# A minibinder on the helix and strand of a MerR-type domain

## The starting pose

The target was an HTH merR-type domain-containing protein from Sphaerisporangium, possibly a single domain of it. All structures and binding outcomes here came from a prediction model, and none was measured.

Target sequence: MTRGAKAVVEATGVPRTTLMRWVEEGLLQPRPRGRGTPQEWPAAEVAIAVLLARLVAAGMHTAPAAAVARTVVAFGLDEVELGQGLTLKIAPPPI

Starting binder: SDIIEEIEKLLEILKFLSGDSSDEDIRELVRAVKKFIKEVKKSKDDPKDKRFIKEAKRIKKFAEFLVKKYSDIEYVIGFRQLIKLLEKLLQ

Predicted complex (target, then binder):
Amino acid sequence: MTRGAKAVVEATGVPRTTLMRWVEEGLLQPRPRGRGTPQEWPAAEVAIAVLLARLVAAGMHTAPAAAVARTVVAFGLDEVELGQGLTLKIAPPPI
Amino acid sequence: SDIIEEIEKLLEILKFLSGDSSDEDIRELVRAVKKFIKEVKKSKDDPKDKRFIKEAKRIKKFAEFLVKKYSDIEYVIGFRQLIKLLEKLLQ
Repeated sequence: MTRGAKAVVEATGVPRTTLMRWVEEGLLQPRPRGRGTPQEWPAAEVAIAVLLARLVAAGMHTAPAAAVARTVVAFGLDEVELGQGLTLKIAPPPI
Repeated sequence: SDIIEEIEKLLEILKFLSGDSSDEDIRELVRAVKKFIKEVKKSKDDPKDKRFIKEAKRIKKFAEFLVKKYSDIEYVIGFRQLIKLLEKLLQ
């Protein structure tokens, strides 16, 4: 299942220009279908974008936020060691 | 299962996060992990082969060194996840 960019803008709550900048910087990689086709966002990449947006809103710089978001989503992590004795907790989704 | 599949997924994430990095240590880690996965997949007979255990330990030590060398979370998060996966493999 994939989503278009409009749905991702709504899910992340960030401006479209911010979302596209993150794509241009390589922080997010939606799947192009070929030249001239609309962007497609696999569900995992949407989840990464949403978590990236939340981490940035919480004050994390964009590059570390993207690395954390991608690793967390890929492995279903509920915590990440940030270094310096700090651990980020990612609560499991509510049931 | 498979811990090897999770290490493959991590390899793709490491490539993704580093982009076309010219950092030789990150490239060397990526190459070592890729070679390790390839050798494990070729071995159909013995998942406890001493070569795999030795190589997993070597890669783990290298990743531990890189965690100390780098402070940037965008690199270190992948190295730490690799260490965790290799620890599971070595149990």

The 91-residue binder met the target with its first and fourth helices. On helix 1, K9, L10 and I13 gathered around target F75, and K9 hydrogen-bonded to the backbone of target A74. Further along, F16 lay against target Q29 and R70, and L17 against target A67.

On helix 4, I73 touched target P64 and L82, while I77 sat between the target's helix and a neighboring strand. R80 formed a salt bridge and a backbone hydrogen bond with target E81 on that strand. Q81 and L85 also reached target F75.

Each step mutated the best design so far, called the parent. Mutations always refer to the binder.

## The target helix from P64 to F75

Step 1 combined F16N, E74I and I77M. F16 had rested on target Q29 and R70, E74 had grazed target A63, P64 and A67, and I77 had packed against target A67, V68, T71 and V80. By the model, the variant was much less likely to bind. It had no reliable pose, so no new contacts could be read. Two hydrophobic contacts changed together, and either may have mattered.

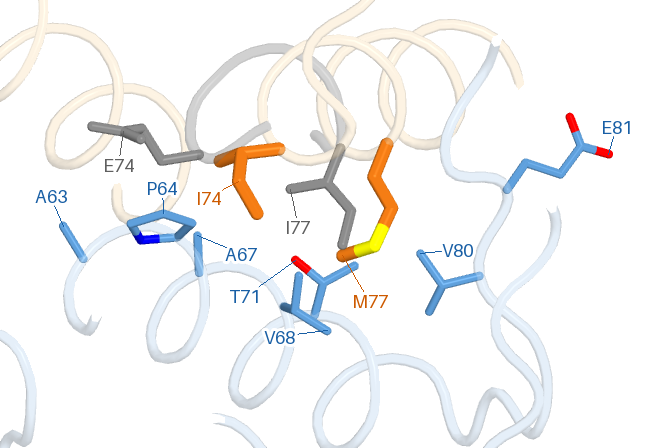
I77M and E74I near target P64, A67, V68, T71 and V80, with old side chains gray, new ones orange and target residues blue. Here and below, any dashes link polar atoms that lie close in one sampled model; a bond that most other predictions lack is treated as absent in the text.

Step 2 paired F16N with Q81A and L85Q. Besides replacing the F16 ring, it altered Q81, which touched target T71 and F75, and L85, which also touched that phenylalanine. The predicted chance of binding fell sharply, and the placement became uncertain. Smaller or more polar side chains probably covered the target's nonpolar surface less well.

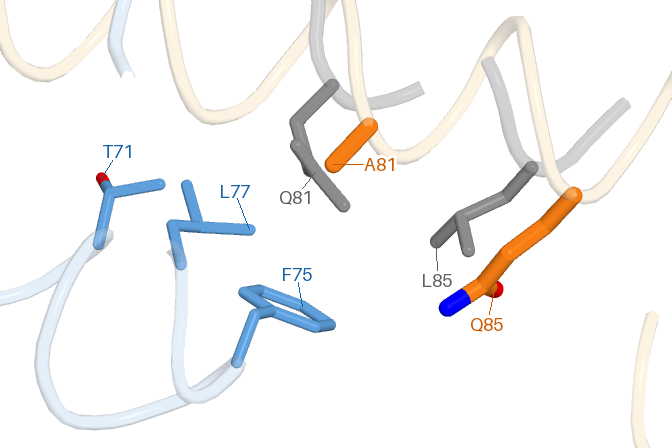
Q81A and L85Q beside target T71, F75 and L77, with the variant laid onto the parent's pose.

In step 3, F16W, E74D and Q81E changed the residues facing target R70, P64 and T71, respectively. The model judged binding less likely and settled on no dependable pose. A bulkier ring or a new charge beside target F75 could have been responsible.

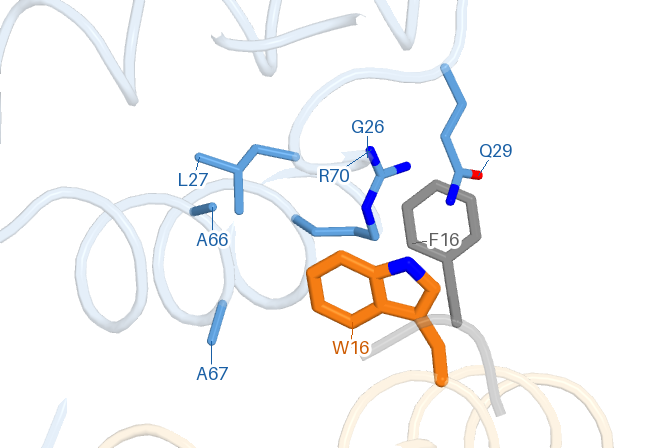
F16W among target L27, Q29, A66, A67 and R70.

Step 4 introduced E6S, E74T and I77H. E6 had only brushed target F75 and E74 was similarly peripheral, whereas I77 was nestled against target V68 and V80. This design was far less likely to bind, by the model, and could not be placed with confidence. A polar ring may have fitted poorly where the aliphatic side chain had been.

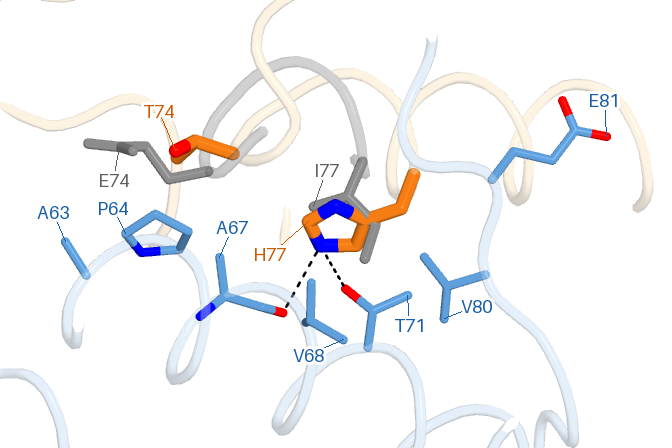
I77H and E74T facing target P64, A67, V68, T71 and V80.

## The groove beside the strand

Step 5 made L10N, I77T and R80K, replacing a contact with target F75, the groove residue and the salt-bridge partner of target E81. The modelled likelihood of binding stayed about the same, and the parent was retained. N10 still touched target F75, while T77 kept only target T71. K80 lost the backbone hydrogen bond but preserved the salt bridge, and binder K84 added another to target E81. That extra pairing may have offset the thinner packing.

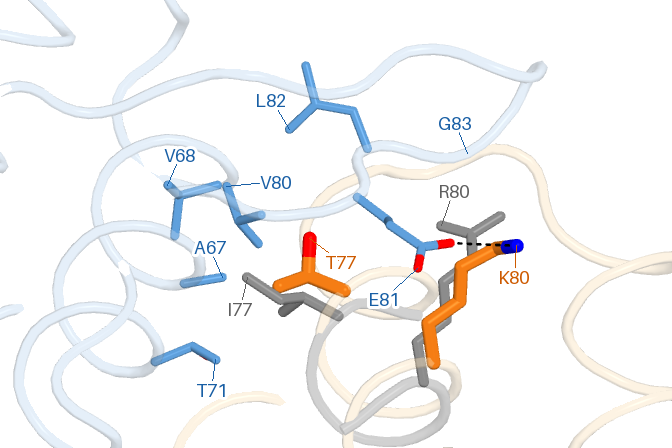
I77T and R80K near target V68, T71, V80 and E81.

Step 6 tried V76I and I77V. V76 had made no lasting contact, while I77 filled the groove. The model found this design more likely to bind, and it became the parent. I76 reached target L82, V77 held target V68, T71 and V80 while releasing A67, and binder E74 settled onto target P64. Shifting a carbon's worth of bulk between neighbors plausibly seated helix 4 better, although neither mutation was tested alone.

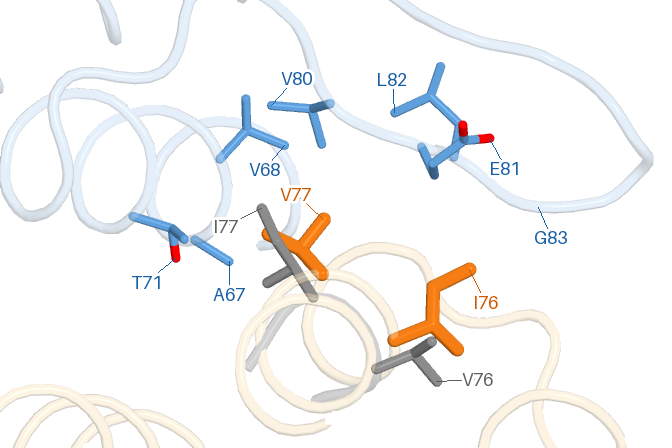
I77V and V76I alongside target V68, T71, V80 and L82.

## The flanks at target F75 and P64

Step 7 installed two aromatics, L10F and Q81W. Both old residues had touched target F75, and Q81 also met target T71. Binding became much less likely in the prediction, with no trustworthy pose. The space around the target's ring may have been too tight for them.

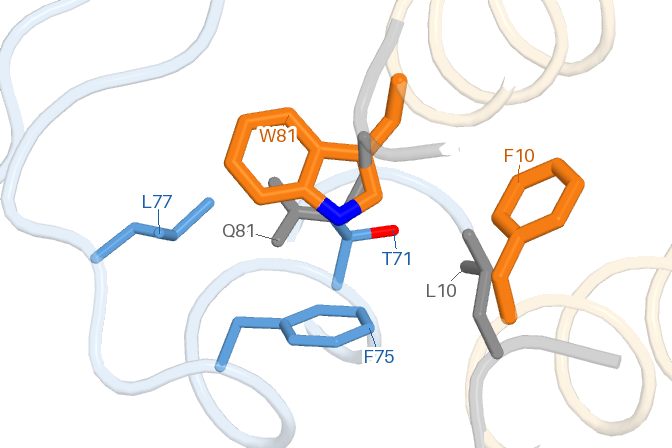
Q81W and L10F around target T71, F75 and L77.

Step 8 brought together L10A, I73Q and E74P. L10 had leaned on target F75, I73 on target P64 and L82, and E74 on target A63 and P64. The result was less likely to bind, by the model. A10 and Q73 barely reached the target, while P74 met target M60 and P64. I13 gained target T71, but Q81 lost it, and K9 lost its hydrogen bond. Proline, which lacks a backbone NH, may have disturbed helix 4 and shifted the binder.

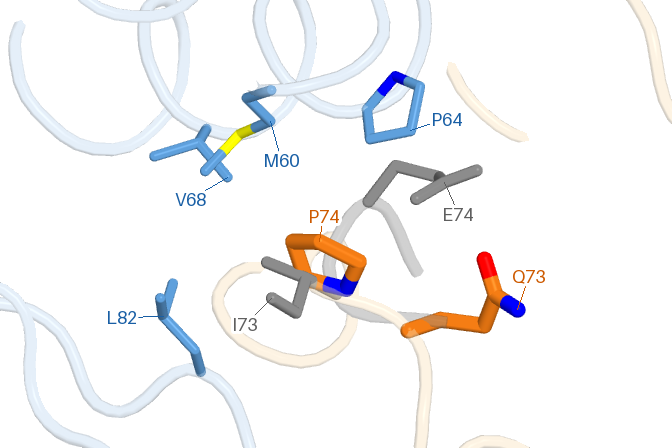
E74P and I73Q near target M60, P64, V68 and L82, with the old binder laid onto the new pose.

Step 9 put E74P with S18A and R31K. Of the three old residues, only E74 had steady contacts, with target A63 and P64. Predicted binding was far less likely, and no clear pose emerged. The proline was the natural suspect, though the other mutations could have affected the fold.

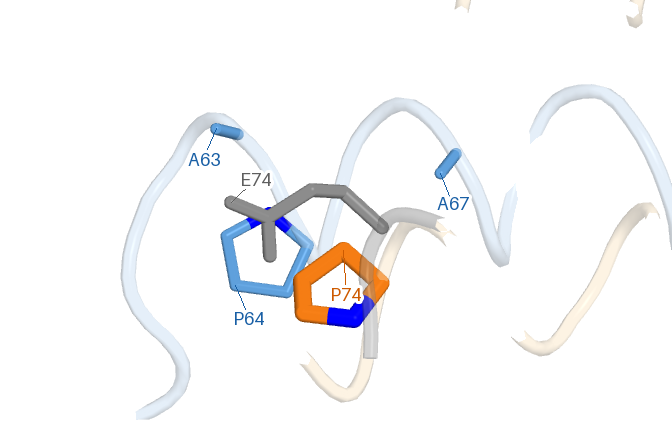
E74P beside target A63, P64 and A67, with the variant laid onto the parent's pose.

Step 10 made I73T and E74M, changing both residues on target P64, with I73 also touching target L82. The model rated the pair much less likely to bind and gave no firm placement. Threonine offers less nonpolar surface than isoleucine, but its effect could not be separated from the methionine's.

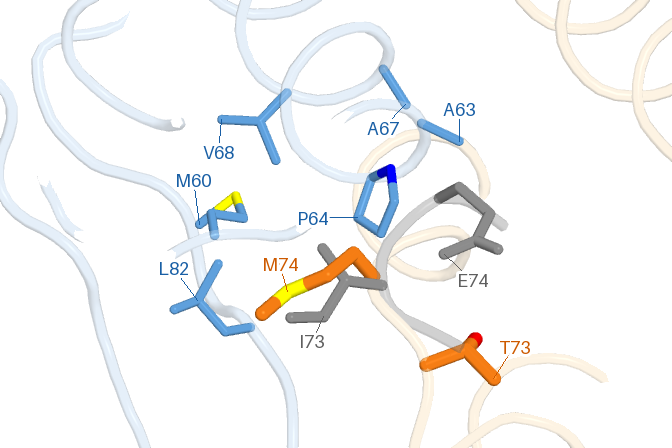
E74M and I73T near target A63, P64, V68 and L82.

## The loop at target E25 to Q29 and the strand edge

Step 11 combined L10A, F16S and R58K. L10 had touched target F75, F16 had covered target G26, L27, Q29 and R70, and R58 had no steady contact. The variant was more likely to bind, by the model, and all three mutations were carried forward. A10 only skimmed target F75, and neither S16 nor K58 held a contact. I13 gained target T71, as in the earlier L10A variant, while L17 left target A67 and K9 lost its packing on target A74. These mostly lost contacts did not explain the gain.

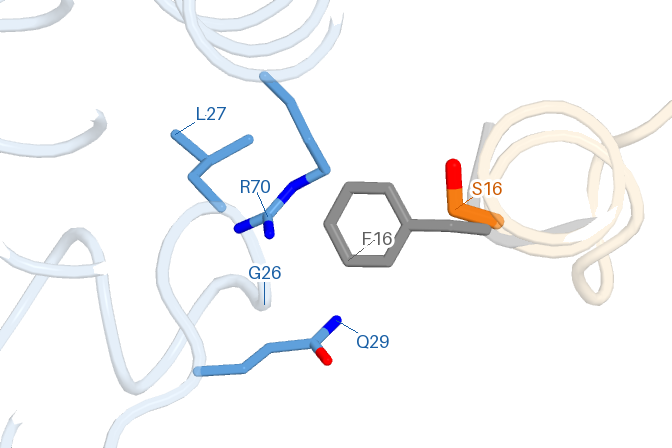
F16S opposite target G26, L27, Q29 and R70.

Step 12 applied E74K, I76F and L85P to helix 4. E74 had touched target A63, I76 had grazed target L82 and G83, and L85 had rested on target F75. The predicted likelihood of binding dropped steeply, leaving no credible pose. A proline within the helix was a plausible cause, as were the charge reversal and added bulk.

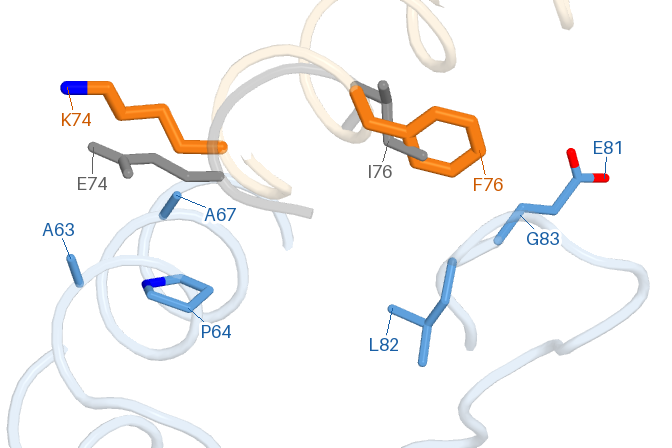
E74K and I76F near target A63, P64, E81, L82 and G83.

Step 13 introduced S16F, D20H and G78F at positions that all lacked steady contacts. The model found the design far more likely to bind, making it the new parent. The restored F16 now packed on target L27, A66, A67 and R70. H20 lay against target G26 and L27 and hydrogen-bonded to the backbone of target E25, while F78 just brushed target T71. I13 gained target A74, E74 traded target A63 for A67, and I73 lost its packing. Helix 1 probably benefited from gripping both loop and helix, though replacing glycine may also have steadied helix 4.

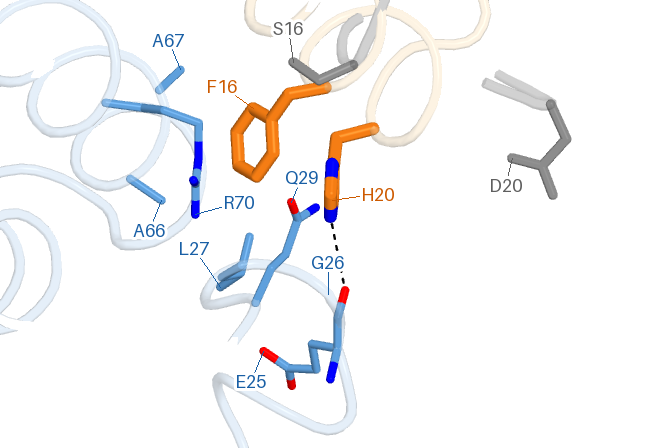
S16F and D20H against target E25, G26, L27, A66, A67 and R70.

## The rim and center of the helical face

Step 14 tested E6Q, K44G and E74A. E6 had packed on target F75 and E74 on target P64 and A67, while K44 in helix 2 had no lasting contact. Binding was much less likely, by the model. Q6 barely reached its partner, and A74 kept only target P64. Both K9 and H20 lost their hydrogen bonds, and H20 left target L27. The binder appeared to have loosened broadly, perhaps partly because glycine weakened helix 2.

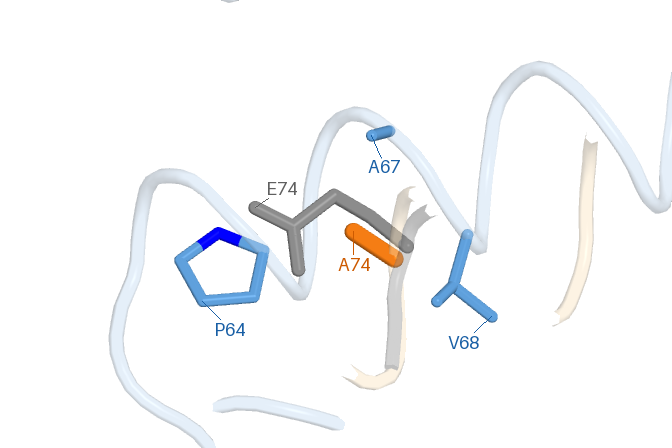
E74A beside target P64, A67 and V68.

Step 15 repeated E74A with F36L, replacing a helix 2 residue that had no steady target contact. The prediction made this variant less likely to bind. Binder A74 again touched target P64 without reaching A67, although I73 regained target L82. The shared loss suggested that glutamate's length was useful here, but F36L could also have altered the binder's own packing.

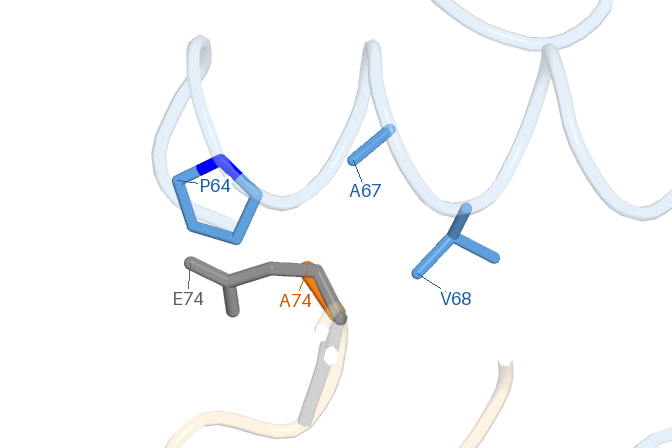
E74A facing target P64, A67 and V68.

Step 16 made E6I, I13D and Q81W. E6 had touched target F75, Q81 had touched target L77, and I13 had spanned target R70, T71, A74 and F75. The model considered binding far less likely and could not place the binder reliably. Burying aspartate's charge at the central position was probably costly, though Q81W had also featured in an earlier setback.

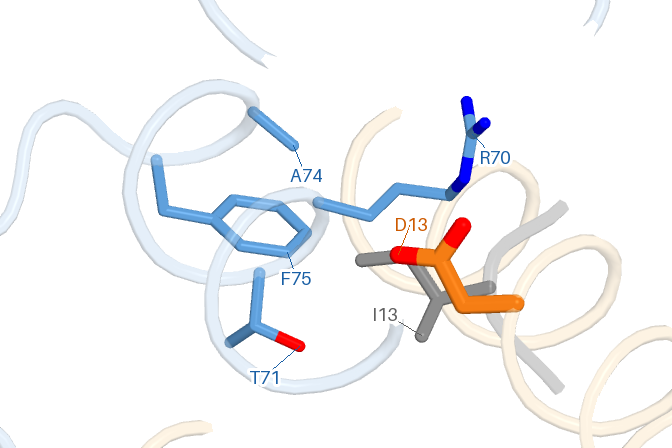
I13D against target R70, T71, A74 and F75.

Step 17 combined F16I, I73A and E74V. F16 had bridged target L27, A66, A67 and R70, I73 had grazed target V68 and L82, and E74 had lain on target P64 and A67. This variant was much less likely to bind, by the model, and its pose was unresolved. The branched replacements may have lacked the reach of phenylalanine and glutamate.

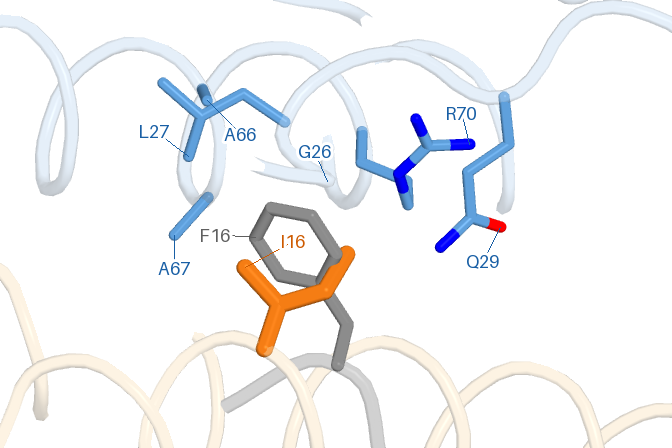
F16I near target L27, A66, A67 and R70.

## What the target favored

The best design came from step 13 and carried L10A, D20H, R58K, V76I, I77V and G78F. It had a confidently predicted interface and was far more likely to bind than the start, by the model.

Final binder: SDIIEEIEKALEILKFLSGHSSDEDIRELVRAVKKFIKEVKKSKDDPKDKRFIKEAKKIKKFAEFLVKKYSDIEYIVFFRQLIKLLEKLLQ

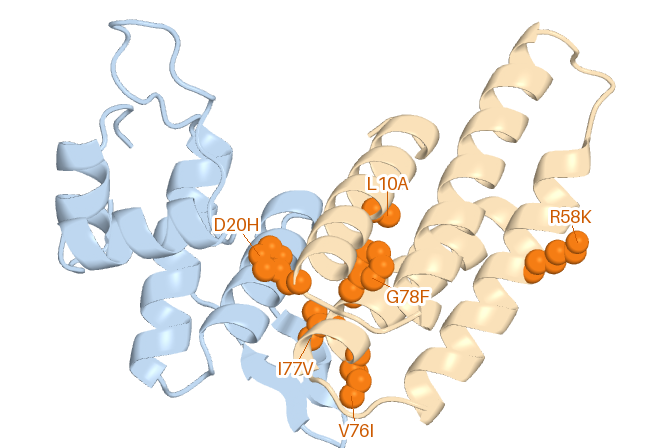
The whole final complex, with the target pale blue, the binder pale orange and side chains differing from the start as orange spheres.

On helix 1, the predictions favored hydrophobic I13 against target T71, A74 and F75, with E6 and K9 at the rim and K9 bonding to the target backbone. Position 10 could be small. F16 and H20 together supplied a flat ring and a hydrogen bond at the loop, although an earlier parent had managed with serine at 16.

On helix 4, they favored modest aliphatic residues at 76 and 77 against the target strand and groove, and a positive charge at 80 for target E81. Every variant replacing binder E74 or Q81 fared worse, though always with other mutations present, so both were best left in place.

The predictions argued against prolines in helix 4, a charge at 13, larger side chains at 77 and extra aromatics crowding target F75. Each of these cautions was inferred from combined mutations.